A nanobody against an ORF2/G2P replication-associated protein

The surface covered by the nanobody was a patchwork of loops, strand edges and the tip of a helix, with arginines set among small and nonpolar residues. It belonged to a replication-associated ORF2/G2P domain-containing protein from Eubacteriales. All structures and effects described here came from a predictive model, and real binding may differ.

Target sequence: MLYQKQECNGPLYQMCLYSMGTMPGMSPRQRAGRRRTTDAAKQEINRRQRKWRLMQLICANFRSGHDLFVCLTYAPDANRARALEKFHAKMKAAYKKLGLTYKYIAVTEEHDMDGEPVRLHHHLIISGAADMRLAETVRACWPYGHADVRTLREGADFFEDTALYLLKEDKHKARGARRYSTSRNLTPPADPVRLRLPEEAEPETPPGVKIVENVRNANEFGRYEIMVGRIYDHKAFDAWWQIQRRRAAPDPWERLRRRRQRKV

Starting nanobody: DVQLQESGGGLVQAGGSLRLSCAASGSVDSFDAMGWWRQAPGKEREFVARIFKDGDTELADSVKGRFTISIDSAENTLALQMNRLKPEDTAVYYCFAALGRFYWGQGTQVTVSS

Here is the predicted structure of the unmutated complex.
Amino acid sequence: MLYQKQECNGPLYQMCLYSMGTMPGMSPRQRAGRRRTTDAAKQEINRRQRKWRLMQLICANFRSGHDLFVCLTYAPDANRARALEKFHAKMKAAYKKLGLTYKYIAVTEEHDMDGEPVRLHHHLIISGAADMRLAETVRACWPYGHADVRTLREGADFFEDTALYLLKEDKHKARGARRYSTSRNLTPPADPVRLRLPEEAEPETPPGVKIVENVRNANEFGRYEIMVGRIYDHKAFDAWWQIQRRRAAPDPWERLRRRRQRKV
Amino acid sequence: DVQLQESGGGLVQAGGSLRLSCAASGSVDSFDAMGWWRQAPGKEREFVARIFKDGDTELADSVKGRFTISIDSAENTLALQMNRLKPEDTAVYYCFAALGRFYWGQGTQVTVSS
């Protein structure tokens, strides 16, 4: 019996096909080579899952060439008390006046990619409209220092570099601390569609999807396949996706899986 | 450093057509998005159309079915085909491009007489 998990979020299609012995989230290195300790293996799996959830959230809500990537820094003498909260309130009011909806993901940072301390600052993904006035709007809403406004870029694949960059503080966060904050109006990552398939089944390539990565492995524990693709024809894909949702089967791991405790 | 230059504006009767072009100093295929905004006198700038690097397009509801946006890689231009023009389409039309920053052209006037 094969189990198929399918997810779509904006342009991102993901599929995992597995036998019970090849559970998702285990790397081939963990199965084929020297084993890491249980704690180190858990930490790496959790970090990868947080990255993927953030990538899915970005893909579901934001787009290259439309939305903004913003860095907010403080002047030395600035009053930092509730500064980001006040910024969000001002932005929401300004967007309403422009007929725009304010959506954001925000991270507060004190370290660079190498883990070295830097001055306190904020990085945000903000809904945009490719409008130069929004750069001026951001600056007007941030009197506490400097605001750098750039266009959001997907990079090589589905905002992976952006997600990694925004999560660089993850290793410095106390247990239970929020990794990032979001506006309440974000579209959450869609629930997976799960199918049970015969052992010899070959997964269907979805209509309107260009495959970016397809990895297939088989070993003594069973079959394992990952497919990642870009949805380029949403009309064709959405029709096919509705059929997949009607065919959905219960999650085979529902009893054994604990829901991740953190929500963003 | 990215420069955009619009052309093809002018005066046209209601129901007529115009084709706007935008030349770029960089490759039009390299931008994350390109598109058009417009501004009528005394009004706020308004979105018209955009095309993304993957070829996907978006149009404002007010122009759907009448306007078509496209990229001509051979000519290195962005185009806006405007059909069944109405007096409310009268505006300065600005080309834009997104690549780390937003870039704007100087604008071209489109006037639709009744």

Numbering runs sequentially along each chain, not by an antibody scheme. At the start, the binder's CDR1 and CDR2 loops met the target's R63–H66 loop, with CDR1 also reaching R153. CDR3 lay against target G65, L68, A130 and T151, and the framework covered target A129–R133.

1. D to L at position 32, in CDR1, was predicted to shift binding very unfavorably. The aspartate had rested on target S64 and formed a salt bridge with R153. Leucine is similar in size but cannot pair with arginine, which probably explains why the mutant had no reliable bound arrangement. The starting design remained the running best.

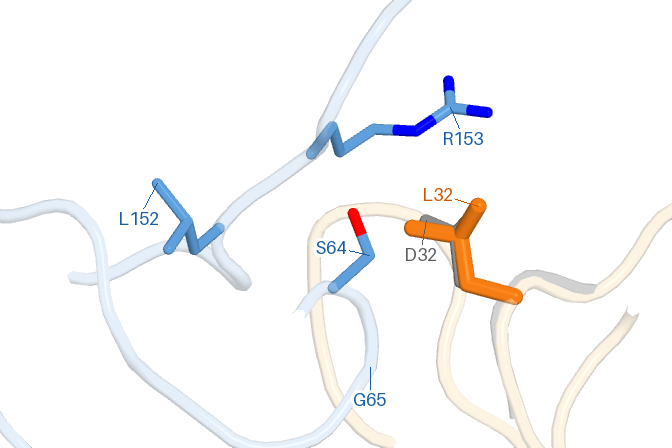
D to L at position 32 beside target S64 and R153, with the old side chain gray, the new one orange and target residues blue. The close-ups each come from a single predicted structure, whose polar contacts are dashed; the text goes by what most predictions agree on, which may be fewer bonds.

2. With R to K at position 50 and G to V at position 100, predicted binding strength shrank sharply. R50, in CDR2, had lain against target H66, while G100, in CDR3, had hydrogen-bonded to T151 through its main chain. Branched valine may have strained that backbone, or lysine may have fitted H66 less well. Neither was kept.

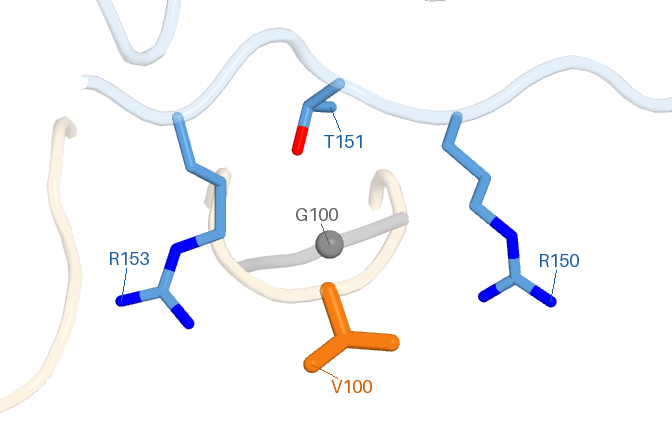
G to V at position 100, near target R150, T151 and R153.

3. Against the running best, A to S at position 33 was predicted to make a better binder. This CDR1 alanine had simply touched target G65. Serine preserved the contact and added a hydrogen bond to the G65 backbone, the likely source of the gain. Framework W37 also traded target A129 for A130, hydrogen-bonding to its main chain. This mutant became the running best.

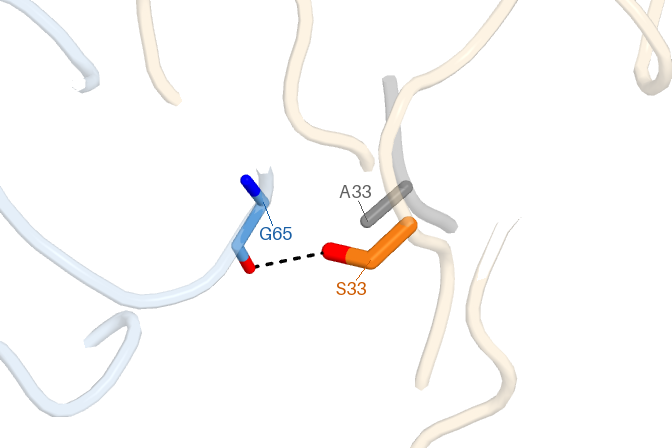
A to S at position 33, next to target G65.

4. For D to E at position 32, L to I at position 99 and G to S at position 100, the predicted outlook was strongly negative. Binder D32 and CDR3's L99 had both met target R153, and G100 had bonded to T151. Glutamate retains the charge but reaches farther, and isoleucine branches closer to the backbone. Either might have disturbed the fit, as might the serine, and all were dropped.

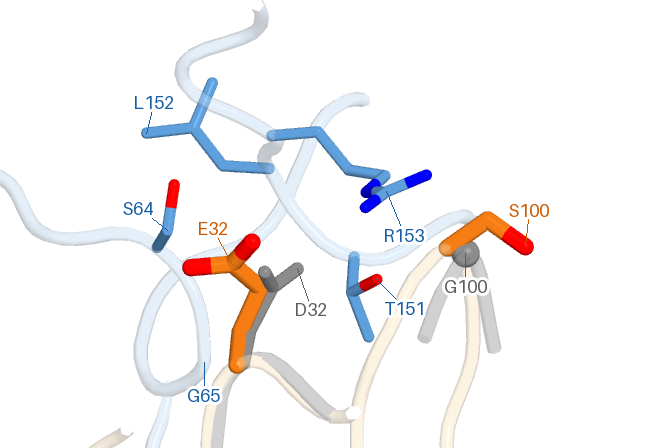
D to E at position 32 and G to S at position 100, with target S64, T151 and R153.

5. R to M at position 50, F to Q at position 52 and R to L at position 101 shifted predicted binding far downward. R50 and F52 of CDR2 had shared target H66, with F52 also covering R63, whereas CDR3's R101 only grazed T151. Losing two flat groups suited to stacking on histidine was a plausible cause. The running best stood.

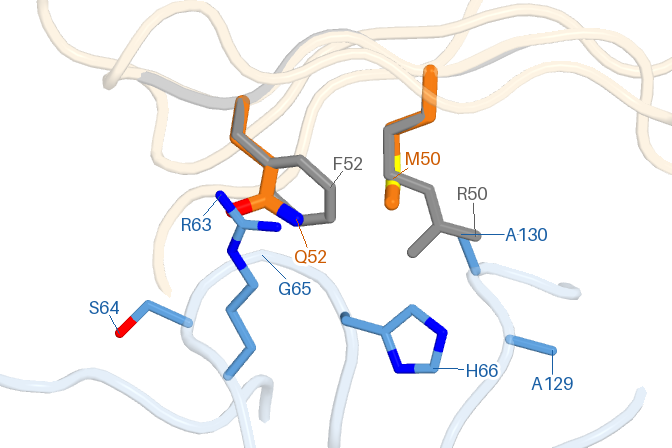
F to Q at position 52 and R to M at position 50, around target R63 and H66.

6. In the mutant with S to G at position 33, F to L at position 52 and F to K at position 96, expected binding strength fell steeply. Glycine removed the hydroxyl that bonded to target G65, and leucine replaced the ring on R63 and H66. Lysine put a charge where CDR3's F96 had covered nonpolar A130. Any of these could have been costly, and none was retained.

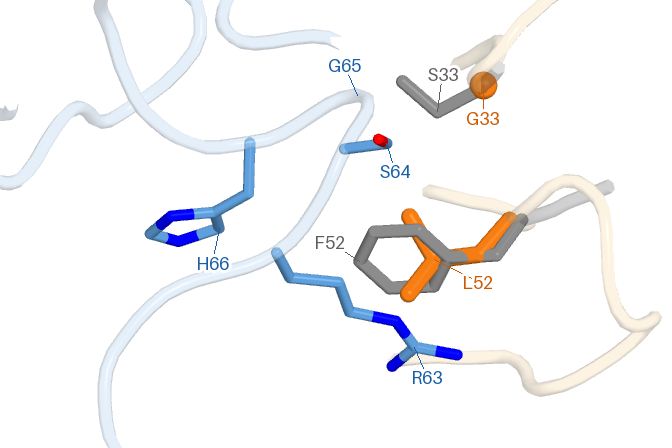
F to L at position 52 and S to G at position 33, along target R63–H66.

7. D to A at position 32 with F to I at position 96 was predicted to leave a much poorer binder. Like leucine earlier, alanine could not form the salt bridge to target R153. That loss may have sufficed, so the fit of isoleucine against A130 remained unknown. Both were discarded.

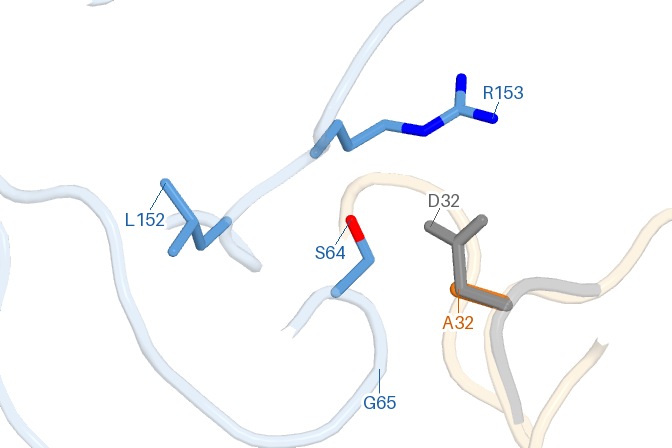
D to A at position 32, facing target S64 and R153.

8. The computed outlook for D to N at position 32, L to S at position 99 and F to Y at position 102 was very poor. Asparagine kept the shape but not the charge opposite target R153, and serine withdrew nonpolar bulk from the same arginine. Tyrosine added a hydroxyl to a CDR3 ring nestled among target L68, A130 and T151, perhaps without room for it. The running best was unchanged.

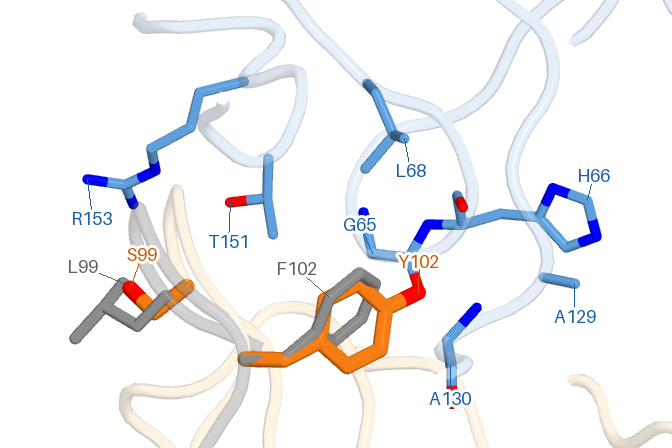
F to Y at position 102 and L to S at position 99, among target L68, A130, T151 and R153.

9. F to A at position 31, F to Y at position 52 and L to F at position 99 moved modelled binding in a strongly unfavorable direction. F31 had no lasting target contact, though it may have supported CDR1. The other substitutions enlarged side chains already resting on target R63 and H66, and on R153, possibly crowding them. None was adopted.

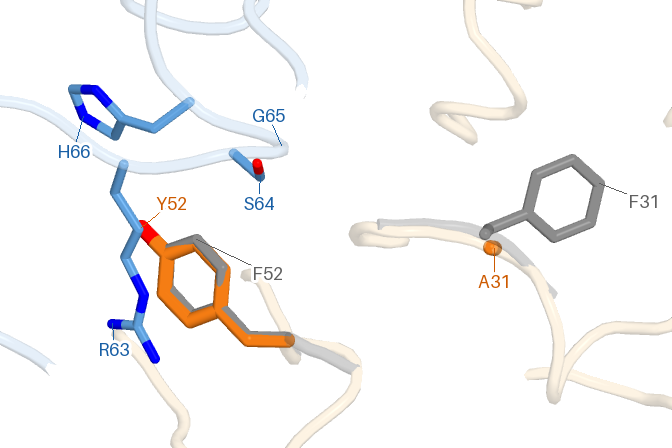
F to Y at position 52 and F to A at position 31, shown with target R63–H66.

10. With D to E at position 56 and G to D at position 100, predicted binding strength grew. In CDR2, E56 kept the salt bridge to target R63 but lost the aspartate's packing there. D100 preserved the main-chain bonds to T151, showing that glycine was not essential. Binder L99 gained a backbone bond to T151, and framework Y94 met target M132, although binder R101 came near the like-charged R139. Extra negative charge may have suited this arginine-rich region, but neither substitution could be credited alone. Both entered the running best.

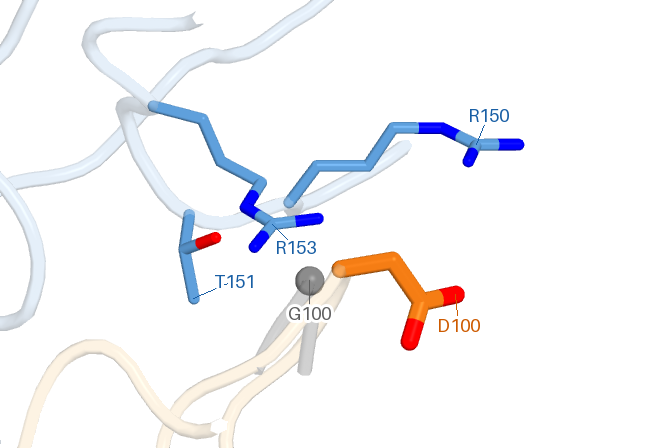
G to D at position 100, beside target R150, T151 and R153.

11. T to K at position 57, E to Q at position 58 and R to Y at position 101 were predicted to give a better binder. In CDR2, position 57 stayed clear of the target, and position 58, by now only brushing R63, continued to do so. Binder R101 had come to pair with target D148, bond to the V149 backbone and rest on R150, but sat near the positive charges of R139 and R150. Tyrosine lay across D148, V149 and R150 and hydrogen-bonded to D148 and R150. A neutral ring relieving that repulsion seemed the likeliest benefit, though it was not tested alone. All three were carried forward, despite D100 losing one bond to T151.

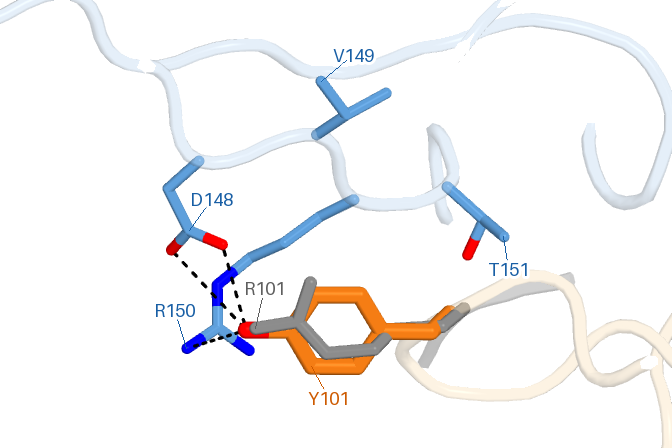
R to Y at position 101, against target D148, V149 and R150.

12. For F to Y at position 52 and Y to P at position 101, the predicted outlook was heavily negative. Proline could not reproduce tyrosine's packing and hydrogen bonds along target D148–R150, and may have bent CDR3. The added hydroxyl near R63 and H66 might also have contributed. Neither was kept.

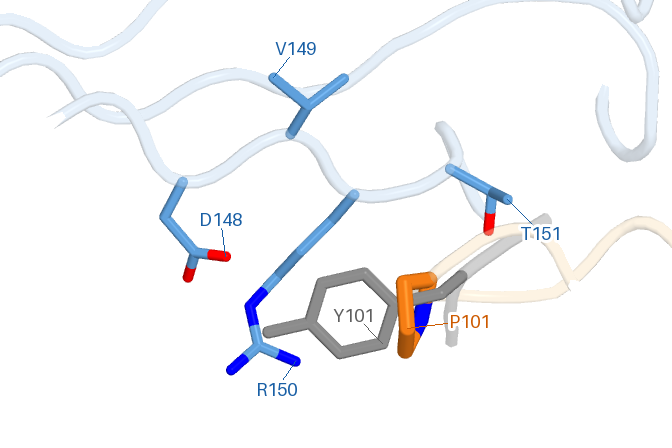
Y to P at position 101, alongside target D148–T151.

13. D to Q at position 54, D to A at position 100 and Y to R at position 101 shifted expected binding markedly for the worse. Glutamine removed a CDR2 salt bridge to target R63, alanine removed the acid beside T151, and arginine restored a positive charge near R150. Each plausibly made the binder less suited to a basic surface, and the running best held.

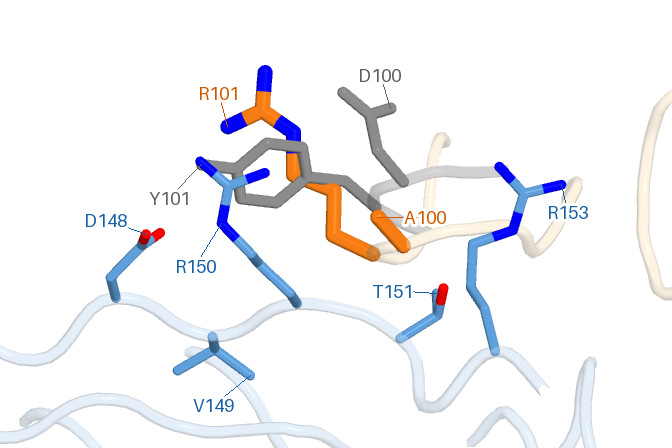
Y to R at position 101 and D to A at position 100, with target D148, R150 and T151.

14. With F to Y at positions 52 and 96 and D to K at position 100, computed binding strength dropped greatly. Hydroxyls were added to the rings covering target R63, H66 and A130, and the residue bonded to T151 reversed its charge. Repulsion from nearby target arginines was one possible cause. Tyrosine at position 52 had again accompanied a loss, though never by itself. All were dropped.

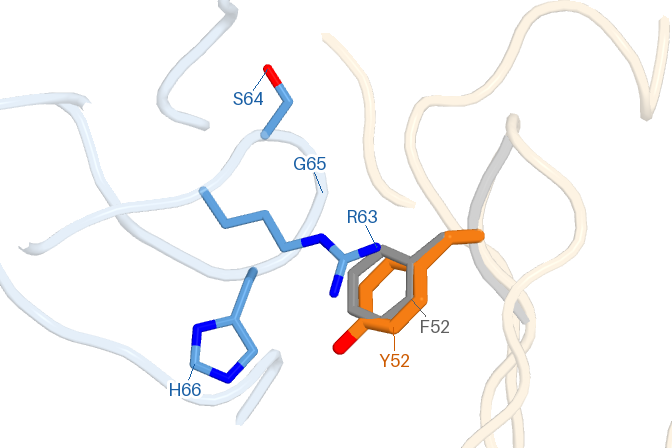
F to Y at position 52, near target R63 and H66.

15. D to S at position 32, A to S at position 98 and D to M at position 100 were predicted to leave a far poorer binder. The mutant gave up two acids, one paired with target R153 and one beside T151, and enlarged the CDR3 alanine lying on G65. The lost salt bridge was again a likely contributor, and none of the three was kept.

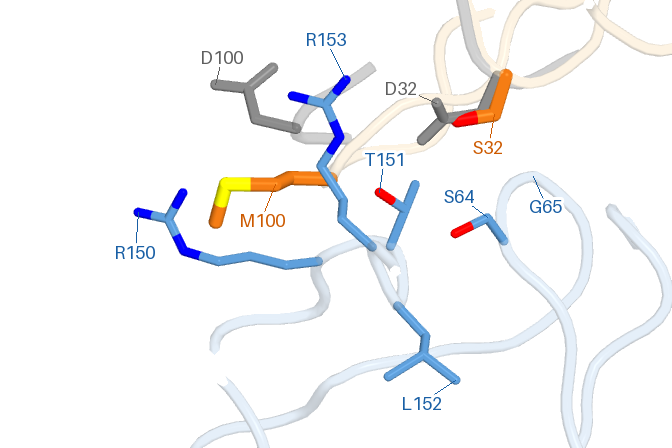
D to M at position 100 and D to S at position 32, with target S64, T151 and R153.

The best design overall was mutant 11, which carried S33, E56, K57, Q58, D100 and Y101. It was predicted to bind far better than the start, with a confidently modelled interface.

Final nanobody: DVQLQESGGGLVQAGGSLRLSCAASGSVDSFDSMGWWRQAPGKEREFVARIFKDGEKQLADSVKGRFTISIDSAENTLALQMNRLKPEDTAVYYCFAALDYFYWGQGTQVTVSS

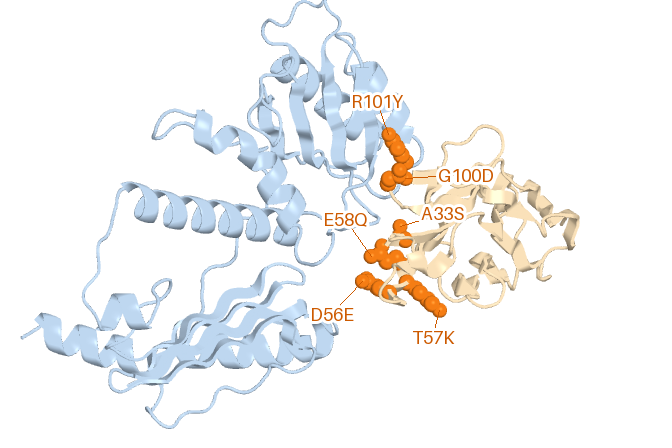
The final complex, with the target pale blue, the binder pale orange and side chains that differ from the start as orange spheres.

The predictions favored a binder that met the target's arginines with acids: D32 for R153, D54 and E56 for R63, and the unvaried framework E44 for R133. They favored a small hydrogen-bonding side chain at position 33 for target G65, a CDR3 backbone bonded to T151 with aspartate at position 100, and a neutral, polar aromatic at position 101 along D148–R150. Binder F52, F96 and F102 supplied nonpolar cover for target H66, A130 and L68, while framework W37, Y94 and W104 lay over A130–M132.

The clearest thing to avoid was losing the acid at position 32. Positive charge at positions 100 and 101, proline at 101 and replacement of the contacting phenylalanines also appeared disfavored, but that evidence came only from combined substitutions.